# Nanobody variants against a UPF0033 domain protein

The target is a UPF0033 domain-containing protein from Gammaproteobacteria.

Target sequence: MAMLFVFENVYPIVRKFMTKVAQIVDACGLQCPMPLLKMKQALHNISVGEVVELLATDAGSQKDVAAFAKLSGHDLLVSSEEEGVYRYRLRRTH

Starting nanobody, numbered sequentially along the chain: EVQLLESGGGLVQPGGSLRLSCAASGFTSDLDISYWVRQAPGKGPEWVSTIIWFAGSTYYADSVKGRFTISRDNSKNTLYLQMNSLRAEDTAVYYCAKIDLGPGAGIPDYRGQGTLVTVSS

Modelled complex:
């Protein structure tokens, strides 16, 4: 949680290269396919080149989000998991 | 134009099996989600099962896990619901539906007219 604060106040050069997130979608507690649907809706609320971050707790989201990014052509920049929370960052490419 | 047509409903005894089909046409993208929803008499709609065929993922409501199997034919646009070990509480009109995750805005949702399944002695 404080990681962004540290990067912005202690490591400004690192902040310059960090992915900026235009919208965060909290889909924790939702069952698949709901995280994927919310992420798709959010992609159209941001500009091309901007990034959506999706948070989910359903493990099925990992396969679904990866397949969606591959077939849709959006860039999957981050796919990680920490303590049961899956984090995805997708860059809108079109 | 997207069109969905369900078939395979009917009367079956408890413990029996049915296979529902949903013929789909007019799809232009591999980016869709297919699912079954049912509505029992006097009740609201209940989600049954989902397939995300571009991801190879299937999901089931707890009430049907282990008894129902969602699938699709390899060549095309036919969605199936194999229903085994049927119970009286499975009696409902079953609708197939699709959500379009293609490049357009929103998430357009299409639904067929439904097929009646009656599970009764």
């Amino acid at each position: 949680m404080a990681m962004l604060f540290v990067f912005e106040n202690v490591y400004p050069i690192v902040r310059k290269f960090m992915t900026k997130v235009a919208q965060i979608v909290d889909a924790c507690g939702l069952q698949c396919p709901m995280p994927l649907l919310k992420m798709k809706q959010a992609l159209h609320n941001i500009s091309v080149g901007e990034v959506v971050e999706l948070l989910a707790t359903d493990a099925g989201s990992q396969k679904d989000v990866a397949a969606f990014a591959k077939l849709s052509g959006h860039d999957l920049l981050v796919s990680s998991e920490e303590e049961g929370v899956y984090r995805y960052r997708l860059r809108r490419t079109h | 134009e997207v069109q969905l047509l369900e078939s395979g409903g009917g009367l079956v005894q408890p413990g029996g099996s049915l296979r529902l089909s949903c013929a789909a046409s007019g799809f232009t993208s591999d980016l869709d989600i297919s699912y079954w929803v049912r509505q029992a008499p006097g009740k609201g709609p209940e989600w049954v099962s989902t397939i995300i065929w571009f991801a190879g993922s299937t999901y089931y409501a707890d009430s049907v896990k282990g008894r129902f199997t969602i699938s699709r034919d390899n060549s095309k646009n036919t969605l199936y619901l194999q229903m085994n070990s049927l119970r009286a509480e499975d009696t409902a009109v079953y609708y197939c539906a699709k959500i379009d995750l293609g490049p357009g805005a929103g998430i357009p949702d299409y639904r067929g007219q439904g097929t009646l399944v009656t599970v009764s002695s």

All structures and rankings here come from prediction, and none from measured binding.

## The CDR loops and the target's helices

The first mutant, A105S with I107H, ranks far lower than the starting design, our baseline. In the baseline's CDR3, Ile107 lies against target Leu37, Lys40 and Gln41, while Ala105 only grazes the surface. The mutant cannot be placed reliably, and neither polar replacement can be blamed alone.

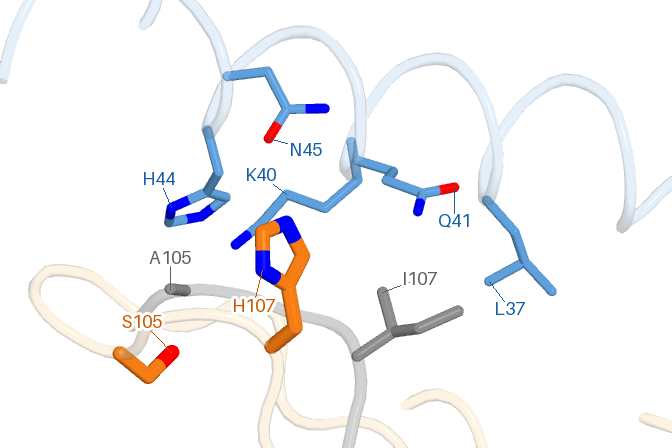
I107H and A105S near target Leu37, Lys40, Gln41 and His44, with old side chains gray, new ones orange and target residues blue. Here and below, any dashes link polar atoms that lie close in one sampled model; the text counts only contacts that most of the models share.

Combining F54R, S57M, Y59R and G104S gives a design expected to be a weaker binder. Of Phe54's contacts with target Ala67, Phe68 and Leu71, arginine keeps only the last. Met57 gives up serine's hydrogen bond to target Asp64, and position 104 loses its backbone bonds to target Lys40 and His44. The pose shifts, and Arg59's new salt bridges to target Asp58 and Asp64 apparently do not compensate.

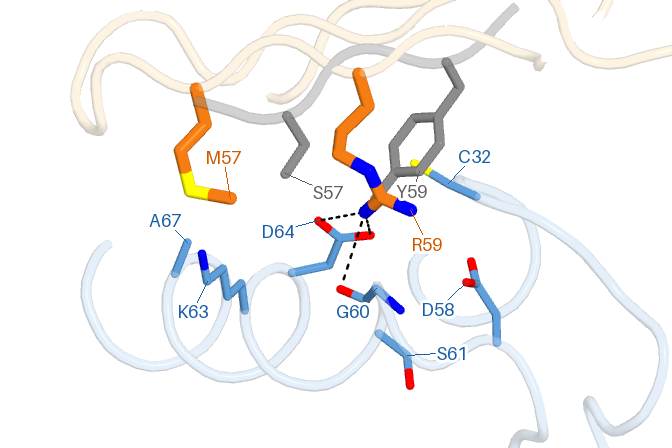
Y59R and S57M beside target Cys32, Asp58, Lys63 and Asp64.

With L31M and L101Q, the design ranks much lower. Both leucines touch target Phe68, with Leu31 also reaching Leu71 and Ser72, and Leu101 reaching Leu36 and Lys40. No dependable complex emerges. A polar amide may suit this greasy patch poorly, though the two mutations are not separated.

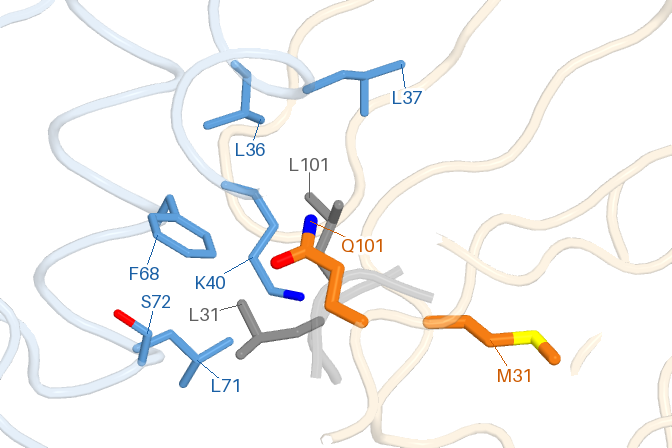
L101Q and L31M overlaid on the baseline pose, near target Leu36, Phe68 and Leu71.

The mutant carrying D30R, W53A, G56L and G104K ranks higher and becomes the baseline. The contacts do not explain why. Position 30 still skims target Leu71, and position 53 has no lasting partner. Positions 56 and 104 keep their backbone hydrogen bonds, the former to target Lys63 and the latter to Lys40 and His44.

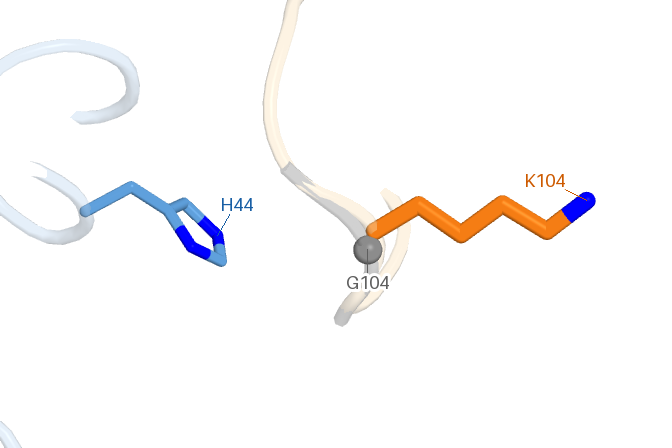
G104K beside target His44.

## Around target Asp64, Phe68 and Lys40

S57N with D100E is expected to bind far more weakly. Binder Ser57 hydrogen-bonds to target Asp64, whereas Asp100 has no persistent target contact. The larger asparagine may not fit where the hydroxyl does, but the mutant's placement is uncertain, and Glu100 could also disturb CDR3.

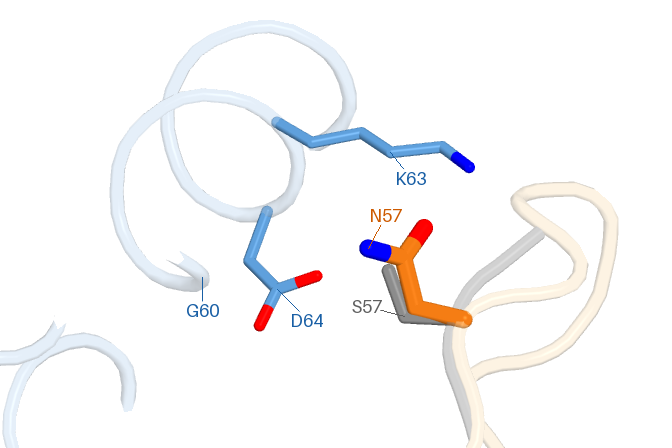
S57N overlaid on the baseline pose, with target Gly60, Lys63 and Asp64.

K104G alone leaves the ranking essentially unchanged, so the baseline keeps lysine. Glycine retains the backbone hydrogen bond to target Lys40, though not the one to His44. This position works through its main chain, which may be why removing the side chain matters little.

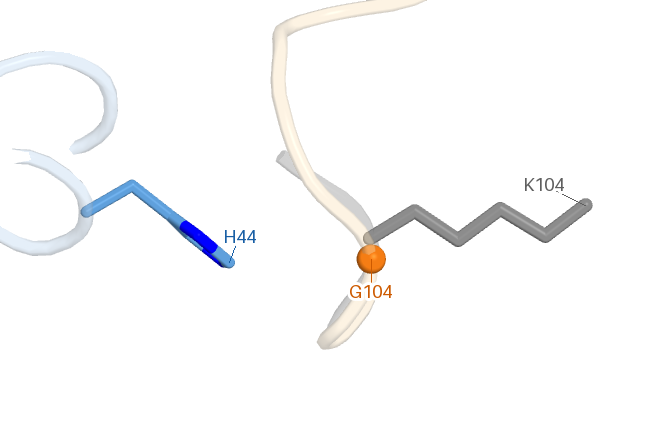
K104G next to target His44.

Pairing S57T with L101D sends the design far down the ranking. Ser57's bond to target Asp64 and Leu101's contacts with target Leu36, Lys40 and Phe68 give way to a complex that cannot be modelled confidently. Burying a carboxylate among nonpolar groups is generally costly, although threonine's extra methyl may contribute too.

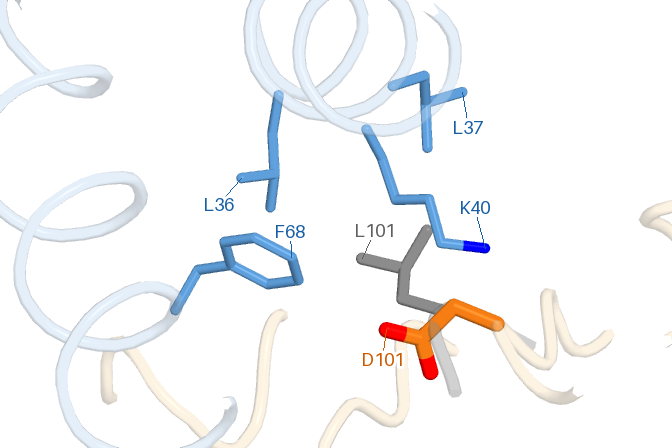
L101D overlaid on the baseline pose, among target Leu36, Leu37, Lys40 and Phe68.

The single mutation F54L ranks far lower. Binder Phe54 rests on a helical patch formed by target Ala67, Phe68 and Leu71, and with leucine the nanobody finds no convincing position. Hydrophobicity alone seems insufficient here: the patch probably needs the breadth and flat shape of the ring.

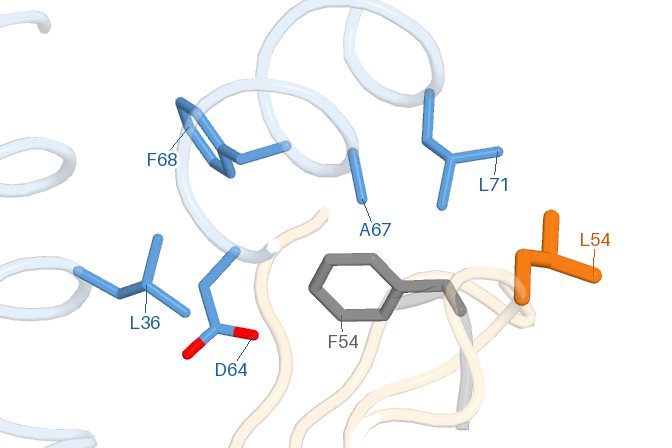
F54L facing target Ala67, Phe68 and Leu71.

L56G together with I107D is expected to be a weaker binder. Position 56 keeps its backbone bond to target Lys63. Asp107 forms a salt bridge with target Lys40 but gives up isoleucine's contacts with Leu37 and Gln41. The backbone bonds from binder Ala55 and Gly106 also disappear, as does Ala105's contact with target His44.

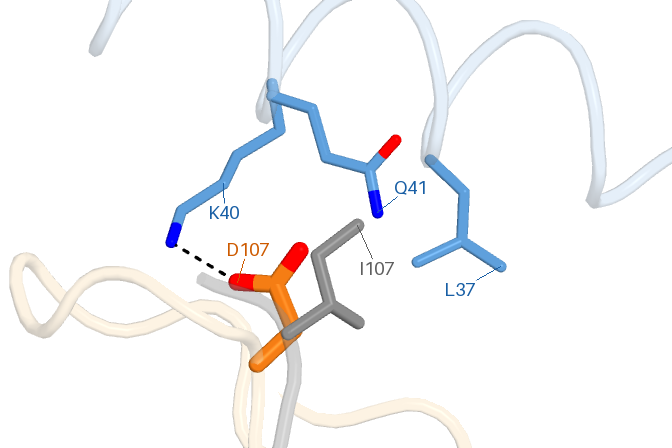
I107D beside target Leu37, Lys40 and Gln41.

On its own, I52S ranks much lower. Binder Ile52 sits against target Asp64, and the serine mutant has no trustworthy docked arrangement. A hydroxyl might look like a good partner for aspartate, but the result suggests that nonpolar bulk matters more, perhaps to fill space or support CDR2.

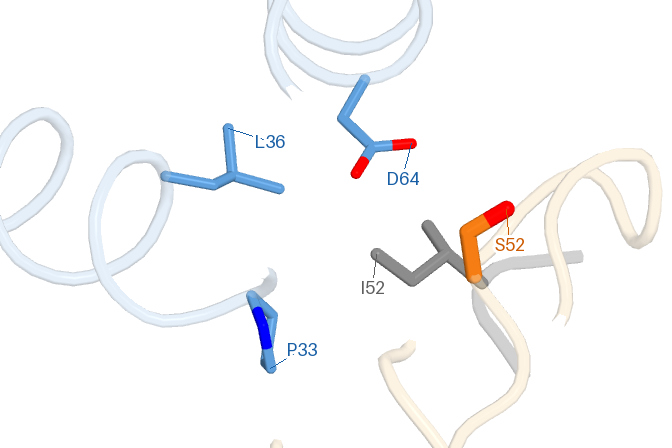
I52S overlaid on the baseline pose, near target Pro33, Leu36 and Asp64.

S57R plus D100F yields what is expected to be a far weaker binder. Arginine could in principle replace Ser57's hydrogen bond to target Asp64 with a salt bridge, yet no reliable complex is predicted. It may be too long for the site, though the replacement of binder Asp100 again confounds the reading.

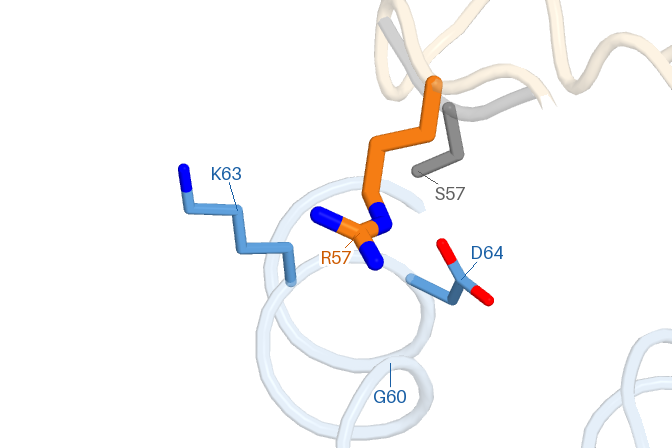
S57R with target Gly60, Lys63 and Asp64.

## Beside target Lys63, Leu37 and His44

L56G by itself ranks higher and is carried forward. Its backbone bond to target Lys63 persists while that of binder Ala55 is lost, so the contacts offer no clear reason; glycine may simply ease the turn. The result also points to I107D as the harmful half of the earlier pair, despite its salt bridge.

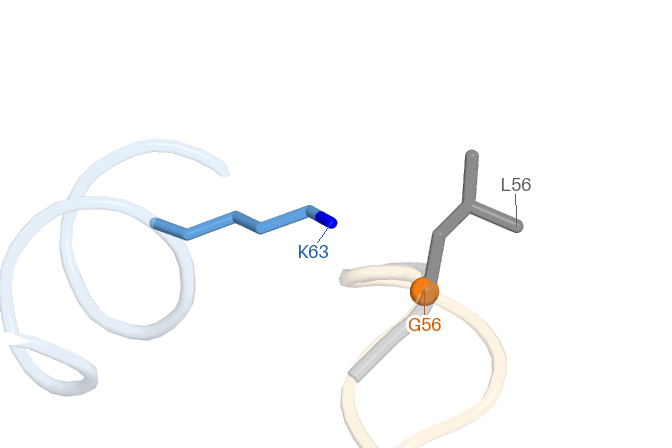
L56G beside target Lys63.

Adding I33V and K104G lifts the ranking, and both enter the baseline. The smaller Val33 keeps target Pro33 but releases Leu37 in this model, and binder Leu101 now reaches that residue. Gly104 preserves the backbone bond to target Lys40. Since K104G is neutral on the earlier baseline, repacking around valine is the likelier cause.

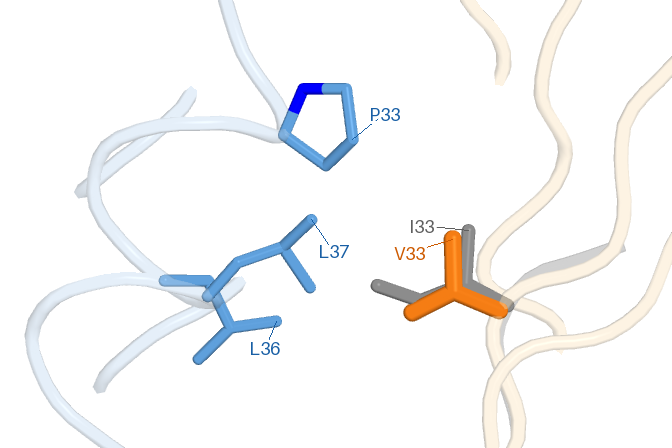
I33V near target Pro33, Leu36 and Leu37.

G106L is expected to weaken binding. Gly106 hydrogen-bonds through its backbone to target Lys40, which leucine only brushes. Binder Leu101 and Ile107 both lose target Leu37, although Ile52 gains target Leu36. A side chain here plausibly distorts CDR3.

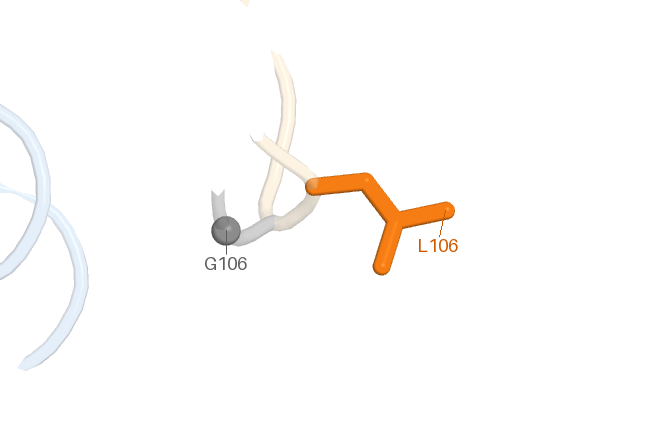
G106L in the nanobody.

The combination of R30D and G106T ranks far lower. Arg30 leans on target Leu71 in this baseline, while the shorter aspartate hardly reaches it. Thr106, like leucine, lacks the backbone bond to target Lys40, and binder Ile107 again loses target Leu37. This fits a preference for glycine at 106, though R30D may share the cost.

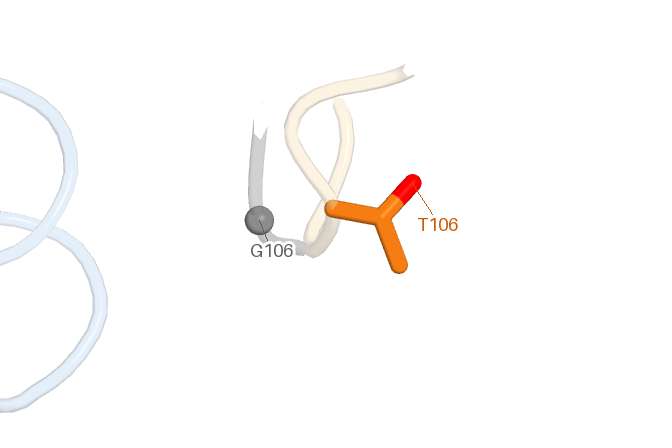
G106T in the nanobody.

With G56D and A105Y, a much weaker binder is expected. The contacts leave this unexplained: position 56 still bonds to target Lys63, position 105 still touches target His44, and binder Pro103 even gains a backbone bond to that histidine. Strain in either loop is possible.

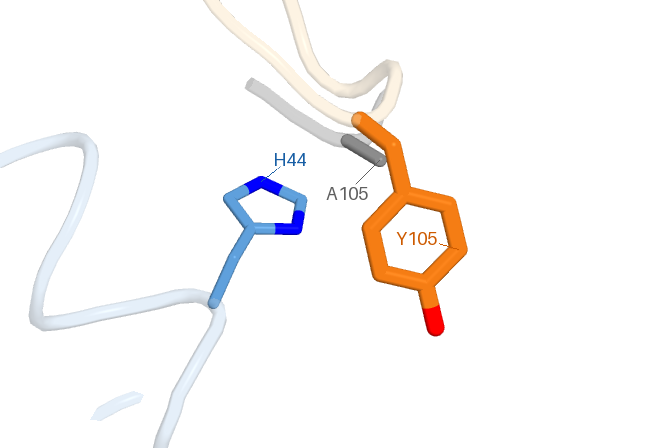
A105Y against target His44.

## The surfaces at target Leu71 and Pro33

L31K with A105N falls far below the baseline. Lys31 keeps target Leu71 and Ser72 but loses Phe68, while Asn105 turns a packing contact with target His44 into a hydrogen bond. Binder Arg30 also loses target Leu71, and Leu101 and Ile107 lose target Leu37. The lost nonpolar contacts probably outweigh the gains.

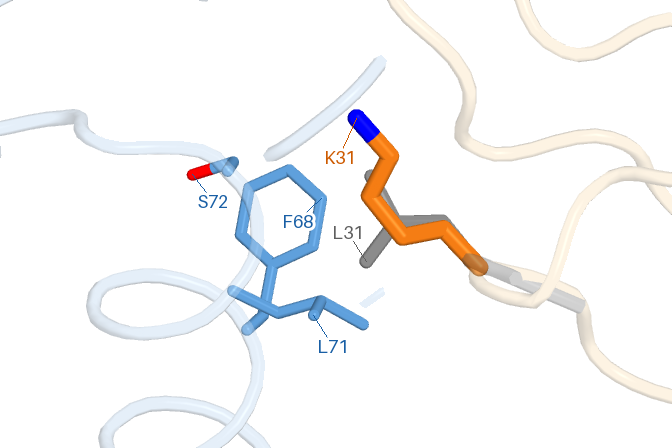
L31K beside target Phe68, Leu71 and Ser72.

T50Y with I107L is expected to be a stronger binder, and both mutations are kept. Tyr50 meets target Pro33 as threonine does, and Leu107 retains target Leu37, Lys40 and Gln41. Binder Tyr59 gains target Pro33 and Gly104 bonds to target His44, while Val33, Ala55 and Leu101 each lose a contact. Aromatic rings often stack well on proline, but leucine's different shape could equally be responsible.

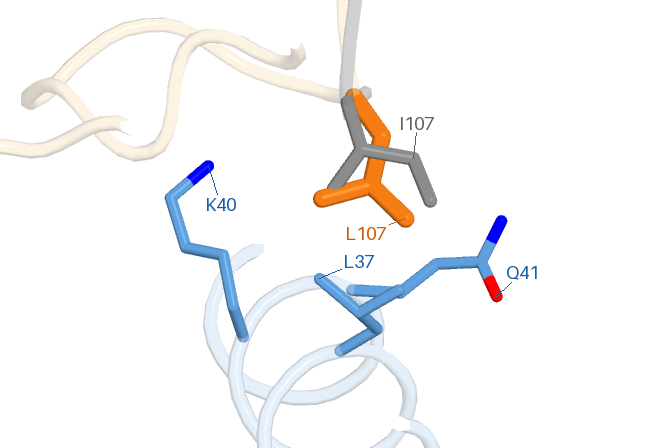
I107L against target Leu37, Lys40 and Gln41.

## The whole interface

This last mutant is the best overall, ranking far higher than the start, with a confidently predicted interface. It differs from the start by D30R, I33V, T50Y, W53A and I107L.

Final sequence: EVQLLESGGGLVQPGGSLRLSCAASGFTSRLDVSYWVRQAPGKGPEWVSYIIAFAGSTYYADSVKGRFTISRDNSKNTLYLQMNSLRAEDTAVYYCAKIDLGPGAGLPDYRGQGTLVTVSS

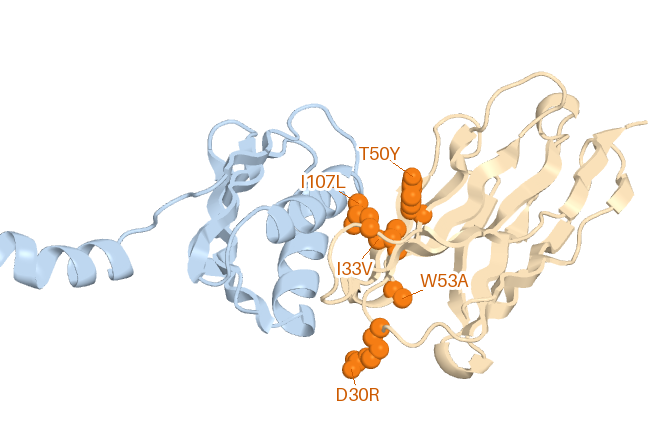
The final complex, with the target pale blue, the nanobody pale orange and side chains that differ from the start as orange spheres.

The predictions favor nonpolar cover for the target's helices. On the binder, that means an aromatic ring at 54 and leucines at 31 and 101 around target Phe68, with Val33, Ile99 and an aliphatic residue at 107 against target Leu37. Tyrosines at 50 and 59 cover target Pro33. Target Asp64 is best met by the bulk of Ile52 and hydrogen bonds from Ser57 and Tyr59.

Target Lys63, Lys40 and His44 take hydrogen bonds from the binder's backbone, and glycine is favored at binder positions 56 and 106, while 104 accepts glycine or lysine. The clearest things to avoid are leucine in place of the ring at 54, a small polar residue at 52, bulk at 106 and a negative charge at 107. Polar or charged residues at 31 and 101, and larger ones at 57 and 105, also look unfavorable, though they appear only in combined mutants.